Designing a minibinder against sporulation protein YabP

The target is sporulation protein YabP from Brockia lithotrophica; the sequence used may be one domain of it.

Target sequence: MVANAGHELALKGRKYLAVSGVVKVDRFDDEEFLVETGEGYLLIRGEGLTLRHLDVEVGDIAIEGRIDEMLYLEEGPGRERRGLFGKLFG

Starting binder, a 90-residue minibinder: MSEERLEEFAKRFVAAYEAEKKGEGKVDLSEFAKGIKDPEDMVKILNLFQEEAKEFPGESPSERRRRRYFIARFLNAYMELRRRRRRRQQ

Here is the predicted structure of the unmutated complex.
Amino acid sequence: MVANAGHELALKGRKYLAVSGVVKVDRFDDEEFLVETGEGYLLIRGEGLTLRHLDVEVGDIAIEGRIDEMLYLEEGPGRERRGLFGKLFG
Amino acid sequence: MSEERLEEFAKRFVAAYEAEKKGEGKVDLSEFAKGIKDPEDMVKILNLFQEEAKEFPGESPSERRRRRYFIARFLNAYMELRRRRRRRQQ
């Protein structure tokens, strides 16, 4: 069994969120982070979100701001955003 | 990297984003990422860019979407570069 560095979340006071096991960041701004983890896509929504810390060696990020939502997506955003985007507005 | 150099870097990054937005060629984000050895500098540059972007007058939802994907592309290029260097050293 391989050593478990794994994907973990640590939320403190709804103002600081540490995320480990991050493979990619699909998008982020002050209201939203969409990250790819070993356990799937994680959507984080809030207000005033900023990147606070980055550790590339372990794939850790820390997000500071008001955290409103954390949601794991069963199927990521898809390969072609415009196709998926059209369905959402059609 | 000194604060002065970080601000100069952020200005070049903003200029590159604006040129790509105008269709003047695609930015080589890997080349930008090579100039950042310290992850703390990466965090500072991303936050500086986010603050500069809040001063864009009349940003549409599609322009905001383009901006956040551009930022994510840059962060991913940095993470990929650092992961390749780590693999080579082992």

The structures and the binding outcomes on this page all come from a structure prediction model, and none has been measured.

Trial 1. The substitution is lysine in place of Arg64, on helix 4 of the binder, and it scores level with the running best, which at this point is the starting design. Arg64 forms salt bridges with the target's Asp29, Asp30 and Glu31 and packs against Glu31. Lys64 shows no steady contact with the target. Lysine keeps the positive charge, which probably still suits this acidic stretch and may be why nothing is lost. The running best keeps Arg64.

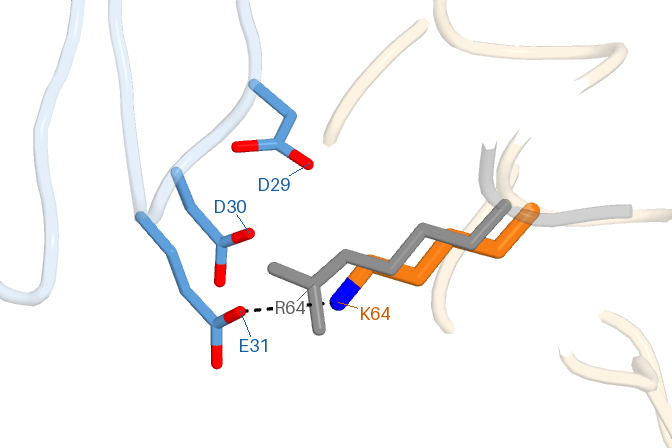
Close-up of lysine in place of Arg64, old side chain gray and new one orange, with the target's Asp29, Asp30 and Glu31 in blue. Throughout, dashed lines are the polar contacts of just the one model drawn; some don't hold up in repeat predictions, and the text doesn't count them.

Trial 2. Two substitutions arrive together: phenylalanine in place of Asn47 on helix 3, and glycine in place of Ala72 on helix 4. The pair is predicted to boost binding, and both are carried forward. Asn47 had a side-chain hydrogen bond to the backbone of the target's Leu51, whereas Phe47 only grazes Thr50. Ala72 packed on the target's Val25 and Arg27, and Gly72 touches that strand lightly. The gains appear at the binder's Arg68, which now packs on Phe28 and Glu32 and pairs with Phe28 backbone to backbone. Glycine's small size may let the helix sit closer here, but the two changes are not separated.

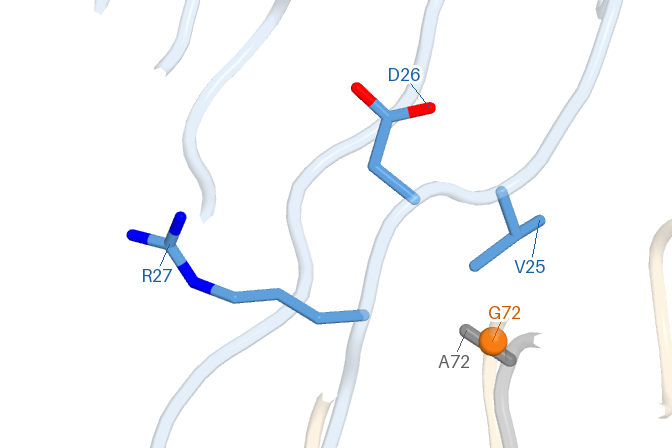
Close-up of glycine in place of Ala72, with the target's Val25, Asp26 and Arg27.

Trial 3. With methionine in place of Pro39, on helix 3, the design falls far behind in the prediction, and the running best stands. Pro39 packs on the target's Leu54. The model does not place the methionine variant reliably against the target, so its new contacts cannot be read. Both residues are nonpolar, so lost greasiness is an unlikely cause; the longer, more flexible methionine may simply fit this spot poorly.

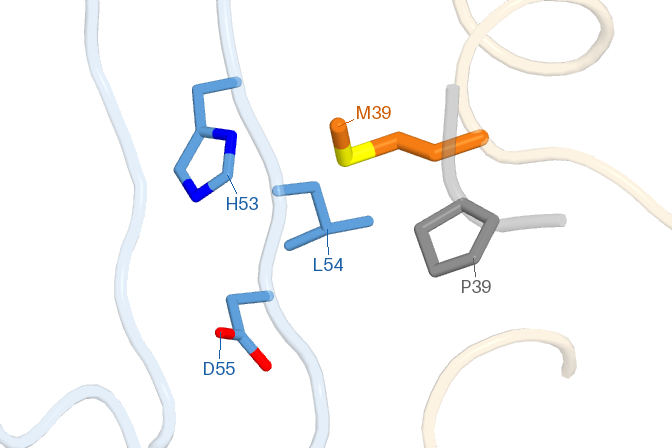
Close-up of methionine in place of Pro39, with the target's His53, Leu54 and Asp55.

Trial 4. Asparagine in place of Arg83, on helix 4, is predicted to diminish binding by a wide margin, and it is not kept. The side chain of Arg83 hydrogen-bonds to the backbone of the target's Val22, Val23 and Val56, and it also packs on Val56. Asn83 keeps only a faint touch on Val56. Asparagine can form hydrogen bonds too, but it is much shorter, so it probably cannot reach the same backbone groups. A new contact between the binder's Asn76 and the target's Val25 does not make up the difference.

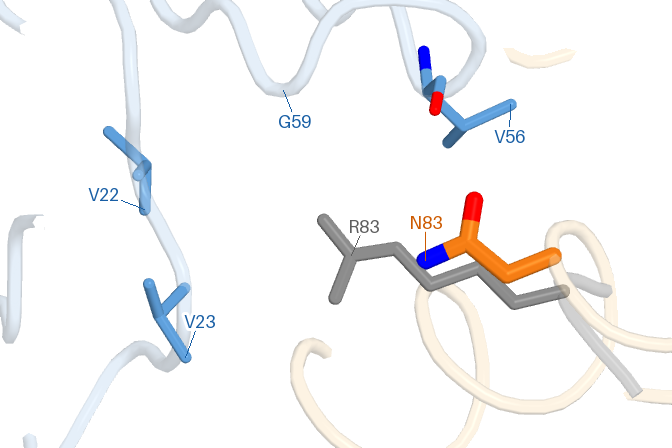
Close-up of asparagine in place of Arg83, with the target's Val22, Val23, Val56 and Gly59.

Trial 5. Glutamate in place of Lys34, on helix 2, is combined with leucine in place of Arg67, on helix 4. The double variant scores far below the running best and is dropped. Lys34 has no steady contact with the target, and Arg67 has only a light one, with Asp29. No dependable placement comes back for the variant. Both substitutions remove positive charge, which may matter beside an acidic target surface, yet contacts this slight do not really account for so large a drop, and the two changes cannot be told apart.

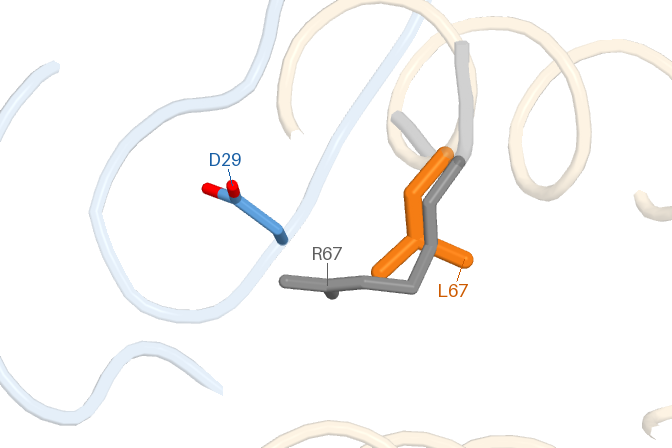
Close-up of leucine in place of Arg67, with the target's Asp29.

Trial 6. Here leucine in place of Gln50, on helix 3, comes with glutamine in place of Met79, on helix 4. Binding is predicted to diminish greatly, so the running best is unchanged. Gln50 lightly touches the target's Phe28, Asp29, Asp30, Leu49 and Thr50, while Met79 packs on Leu54 and Val56. The variant's pose is too uncertain to show what replaces those contacts. Polar glutamine is likely a weaker partner than methionine for the nonpolar Leu54 and Val56, but the pair leaves open which substitution does the harm.

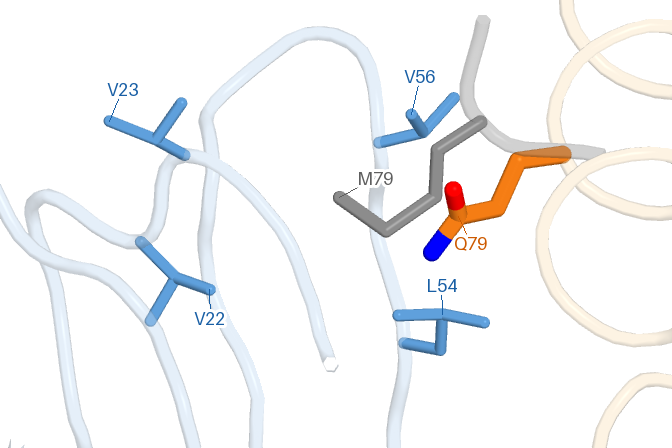
Close-up of glutamine in place of Met79, with the target's Val22, Val23, Leu54 and Val56.

Trial 7. Tryptophan in place of Val43, on helix 3, and tyrosine in place of Arg68, on helix 4, are made together. This variant comes out far behind in the prediction, and neither change is retained. Val43 packs on the target's Leu51, Arg52 and His53. Arg68 packs on Arg27, Phe28, Asp29 and Glu32, bridges to Asp29, and pairs with Phe28 through the backbone. The model settles on no trustworthy arrangement for the variant. Tyrosine cannot supply arginine's positive charge to Asp29, a plausible part of the loss, though the bulky tryptophan may share the blame.

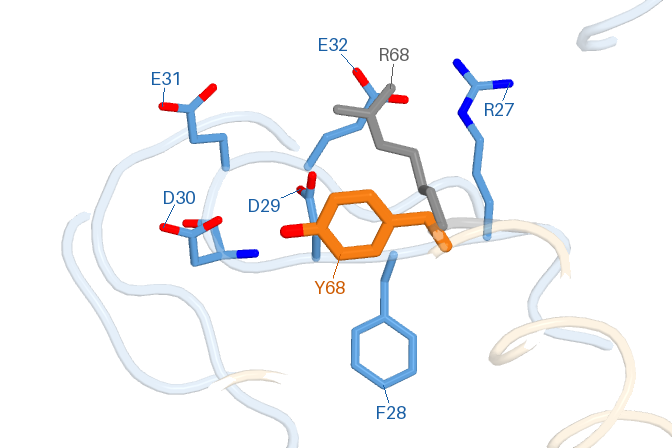
Close-up of tyrosine in place of Arg68, the variant laid onto the earlier design's pose, with the target's Arg27, Phe28, Asp29, Asp30, Glu31 and Glu32.

Trial 8. Alanine in place of Ile71, on helix 4, scores above the running best and becomes part of it. Ile71 packs on the target's Phe28, and so does the much smaller Ala71. Around it, the binder's Phe47 now packs on the target's Thr50, and Arg68 gains a salt bridge with Glu32. A likely reading is that a smaller side chain beside Phe28 leaves room for its neighbors to settle into better contact.

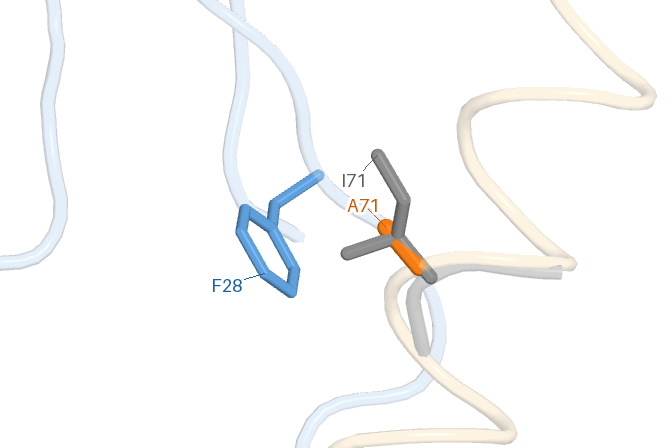
Close-up of alanine in place of Ile71, with the target's Phe28.

Trial 9. Asparagine in place of Val43, on helix 3, is paired with leucine in place of Arg67, on helix 4. The result lands far below the running best, which carries on without them. Val43 packs on the target's Leu51, Arg52 and His53; Arg67 touches Asp29 only lightly. Once more the variant has no reliable pose to inspect. Asparagine is more polar than valine and probably packs less well against Leu51, while leucine gives up a positive charge near Asp29. How the loss divides between them is unknown.

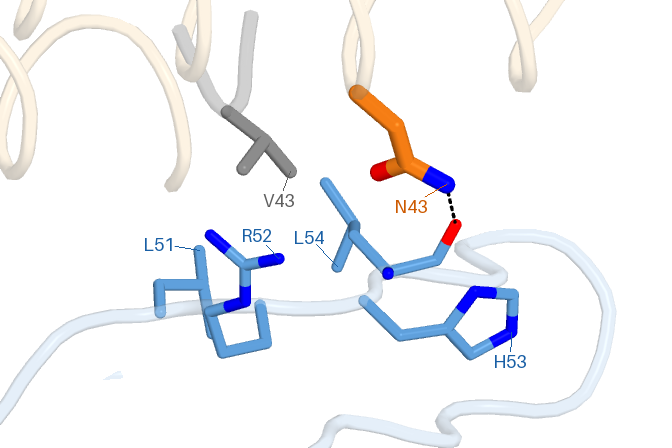
Close-up of asparagine in place of Val43, with the target's Leu51, Arg52, His53 and Leu54.

Trial 10. Lysine in place of Arg64 returns, this time with arginine in place of Tyr69; both sit on helix 4. Together they are predicted to boost binding, and both join the running best. Lys64 keeps the salt bridge that Arg64 made with the target's Glu31. Tyr69 hydrogen-bonded to the target's Arg27 and packed on it; Arg69 still packs there, but now with two like charges close together. That contact does not explain a gain. A new salt bridge between the binder's Arg67 and the target's Asp29 may help, even as Arg83 loses its packing on Val56.

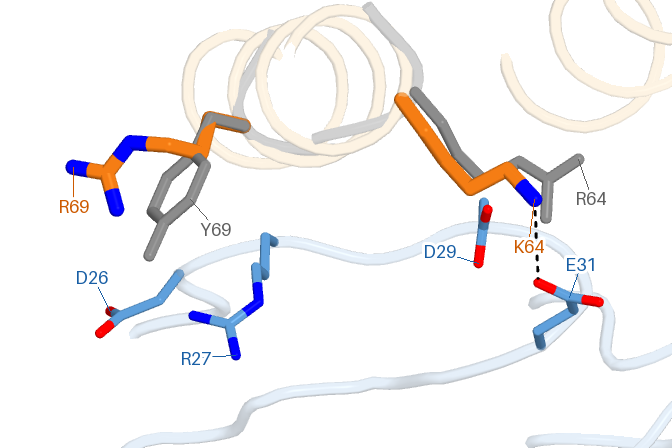
Close-up of lysine in place of Arg64 and arginine in place of Tyr69, with the target's Asp26, Arg27, Asp29 and Glu31.

Trial 11. Leucine in place of Gln50, on helix 3, is combined with leucine in place of Arg65, on helix 4. The pair comes out behind in the prediction, and the running best stays put. Gln50 now packs on the target's Asp29 and Asp30, and its side chain hydrogen-bonds to the backbone of Leu49. Leu50 packs on Phe28 and Asp29 but, being nonpolar, cannot make that hydrogen bond, a likely cost. Leu65 gains packing on the target's Arg27, where Arg65 had no steady contact. Elsewhere, Val43 loses its packing on Arg52 and His53.

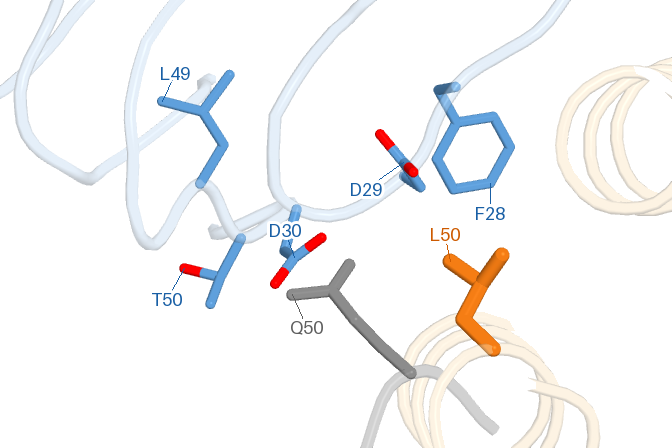
Close-up of leucine in place of Gln50, from the variant that also changes Arg65, with the target's Phe28, Asp29, Asp30, Leu49 and Thr50.

Trial 12. Aspartate in place of Lys11, on helix 1, accompanies leucine in place of Gln50. The variant scores far below the running best and is set aside. Position 11 has no steady target contact before or after. At position 50, packing on Asp29 and Asp30 and the hydrogen bond to the Leu49 backbone give way to packing on Phe28 alone. The lost polar contacts may explain part of the drop; whether the charge reversal at position 11 adds to it cannot be read from the contacts.

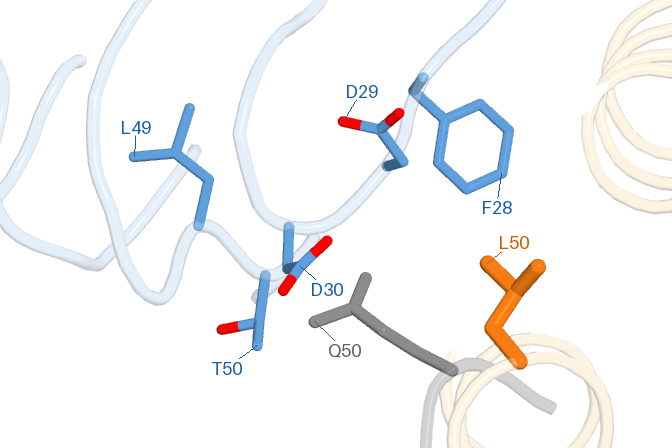
Close-up of leucine in place of Gln50, from the variant that also changes Lys11, with the target's Phe28, Asp29, Asp30, Leu49 and Thr50.

Trial 13. Leucine in place of Gln50 is now the only substitution, and it is predicted to diminish binding by a large amount. Gln50 stays. Leu50 packs on the target's Phe28 and Asp29, but the hydrogen bond to the Leu49 backbone and the packing on Asp30 are gone, and Val43 no longer packs on His53. A nonpolar side chain seems a poor match for this mix of acidic residues and exposed backbone, despite Phe28 nearby.

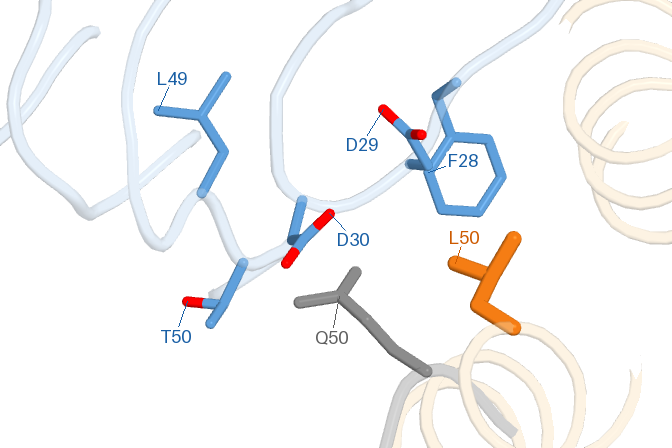
Close-up of leucine in place of Gln50 as a single substitution, with the target's Phe28, Asp29, Asp30, Leu49 and Thr50.

Trial 14. Lysine in place of Arg85, on helix 4, makes no real difference in the prediction, and the running best keeps Arg85. Neither side chain has a steady contact with the target. The charge is also unchanged, so a level result is unsurprising.

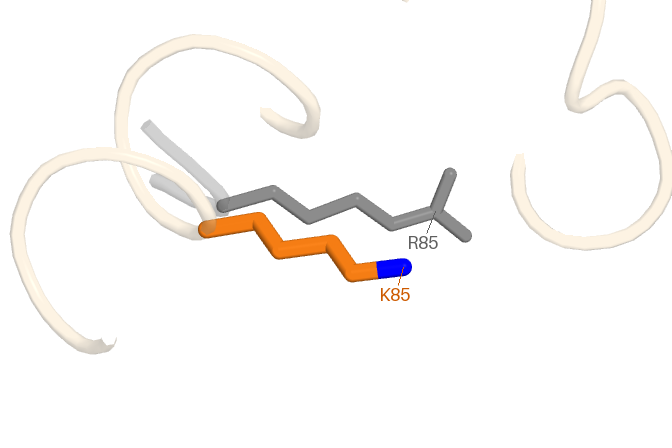
Close-up of lysine in place of Arg85, with no target residue close enough to be drawn.

Trial 15. Alanine in place of the binder's own Glu31, on helix 2, scores about even with the running best and is not adopted. This residue is distinct from the target's Glu31, which meets Lys64. The binder's Glu31 has no steady contact with the target, and neither does Ala31. Met79 picks up packing on the target's Lys24, with no visible benefit. Position 31 probably lies too far from the target to matter much.

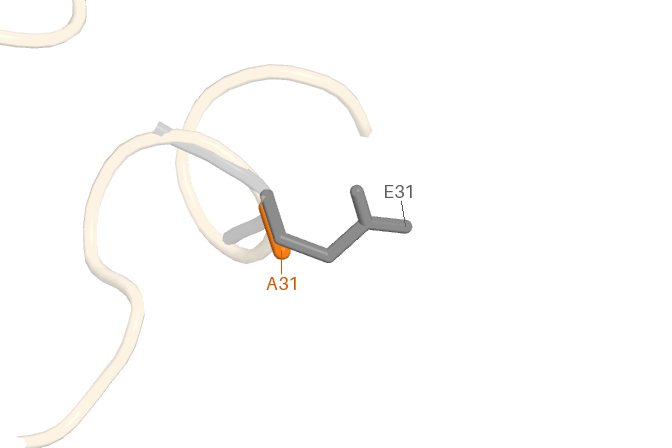
Close-up of alanine in place of the binder's Glu31, with no target residue close enough to be drawn.

Trial 16. Leucine in place of Gln50 is joined by leucine in place of Arg82, on helix 4. The double variant is predicted to diminish binding, and the running best remains as it was. Leu82 packs on the target's Val56 just as Arg82 does. Leu50 again lacks the hydrogen bond to the Leu49 backbone, the likelier source of trouble. Packing by Val43 on His53, Phe47 on Thr50 and Tyr78 on Val56 also disappears, outweighing a new salt bridge from the binder's Lys54 to Asp30.

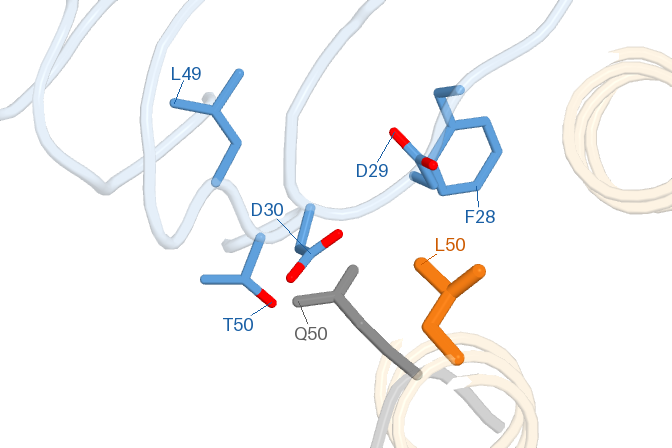
Close-up of leucine in place of Gln50, from the variant that also changes Arg82, with the target's Phe28, Asp29, Asp30, Leu49 and Thr50.

Trial 17. Alanine in place of Glu55, at helix 3, leaves predicted binding essentially unchanged, so Glu55 is retained. There is no steady target contact at this position with either residue. The side chain appears to play little direct part in binding.

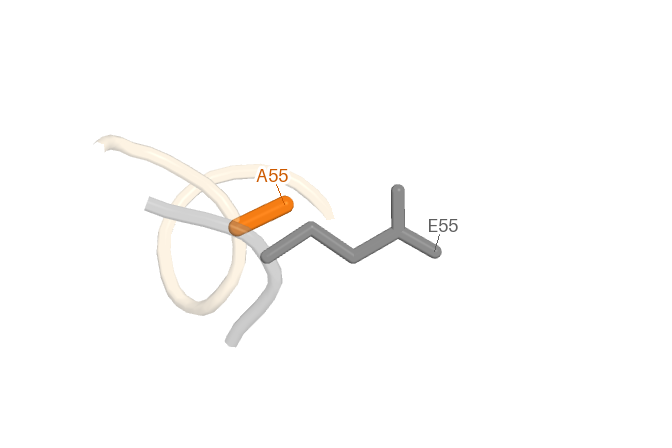
Close-up of alanine in place of Glu55, with no target residue close enough to be drawn.

Trial 18. Asparagine in place of Lys37, in a loop, is made alongside leucine in place of Gln50. The variant falls far behind the running best, which does not change. Position 37 has no steady target contact in either form. Leu50 packs on Phe28 and Asp29 without the hydrogen bond to the Leu49 backbone, a probable cost. Phe47 gains packing on Phe28 and Leu51, but Val43 loses Arg52 and His53, and Leu75 loses Leu51.

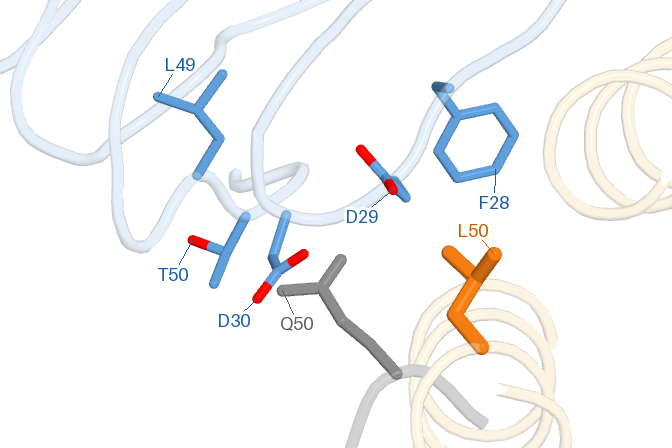
Close-up of leucine in place of Gln50, from the variant that also changes Lys37, with the target's Phe28, Asp29, Asp30, Leu49 and Thr50.

The overall best is the design formed in trial 10. It carries Phe47, Lys64, Arg69, Ala71 and Gly72, and it is predicted to bind far better than the starting design.

Final binder sequence: MSEERLEEFAKRFVAAYEAEKKGEGKVDLSEFAKGIKDPEDMVKILFLFQEEAKEFPGESPSEKRRRRRFAGRFLNAYMELRRRRRRRQQ

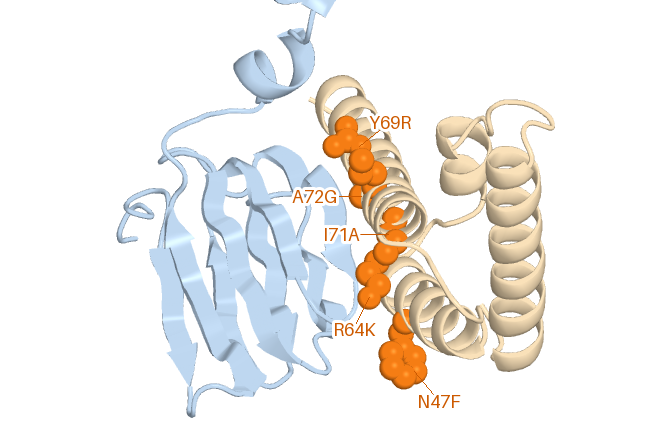
The whole final complex, target pale blue and binder pale orange, with the side chains that differ from the start as orange spheres.

What this target wants from a binder

The predictions favor a binder that meets the target with helices 3 and 4 and matches two kinds of surface. Along the acidic stretch from Asp29 to Glu32, positive side chains do the work: Lys64, Arg67 and Arg68 all form salt bridges there. At position 64, arginine and lysine both serve. Replacing Arg67 or Arg68 with an uncharged residue went badly each time, though always alongside another change, so keeping them is sensible rather than proven.

Around Phe28, Leu51, Leu54 and Val56, the predictions favor nonpolar side chains of the right size. Pro39 is best left alone, and alanine beats isoleucine at position 71. Val43, Leu46, Leu75, Tyr78 and Met79 also pack in this region. Changes at 43 and 79 were tested only in pairs, so their separate value is uncertain. The same holds for the favorable pairs Phe47 with Gly72 and Lys64 with Arg69.

Two positions call for side chains that reach the target's backbone. Gln50 bonds to Leu49, and leucine there lost in every trial, including the one where it stood alone. Arg83 bonds to Val23, and the shorter asparagine was far worse.

The predictions advise against greasy residues at position 50, shortened side chains at 83 and added bulk beside Phe28. Positions 31, 55 and 85, away from the target, tolerated the single changes tried, so they offer freedom but little gain.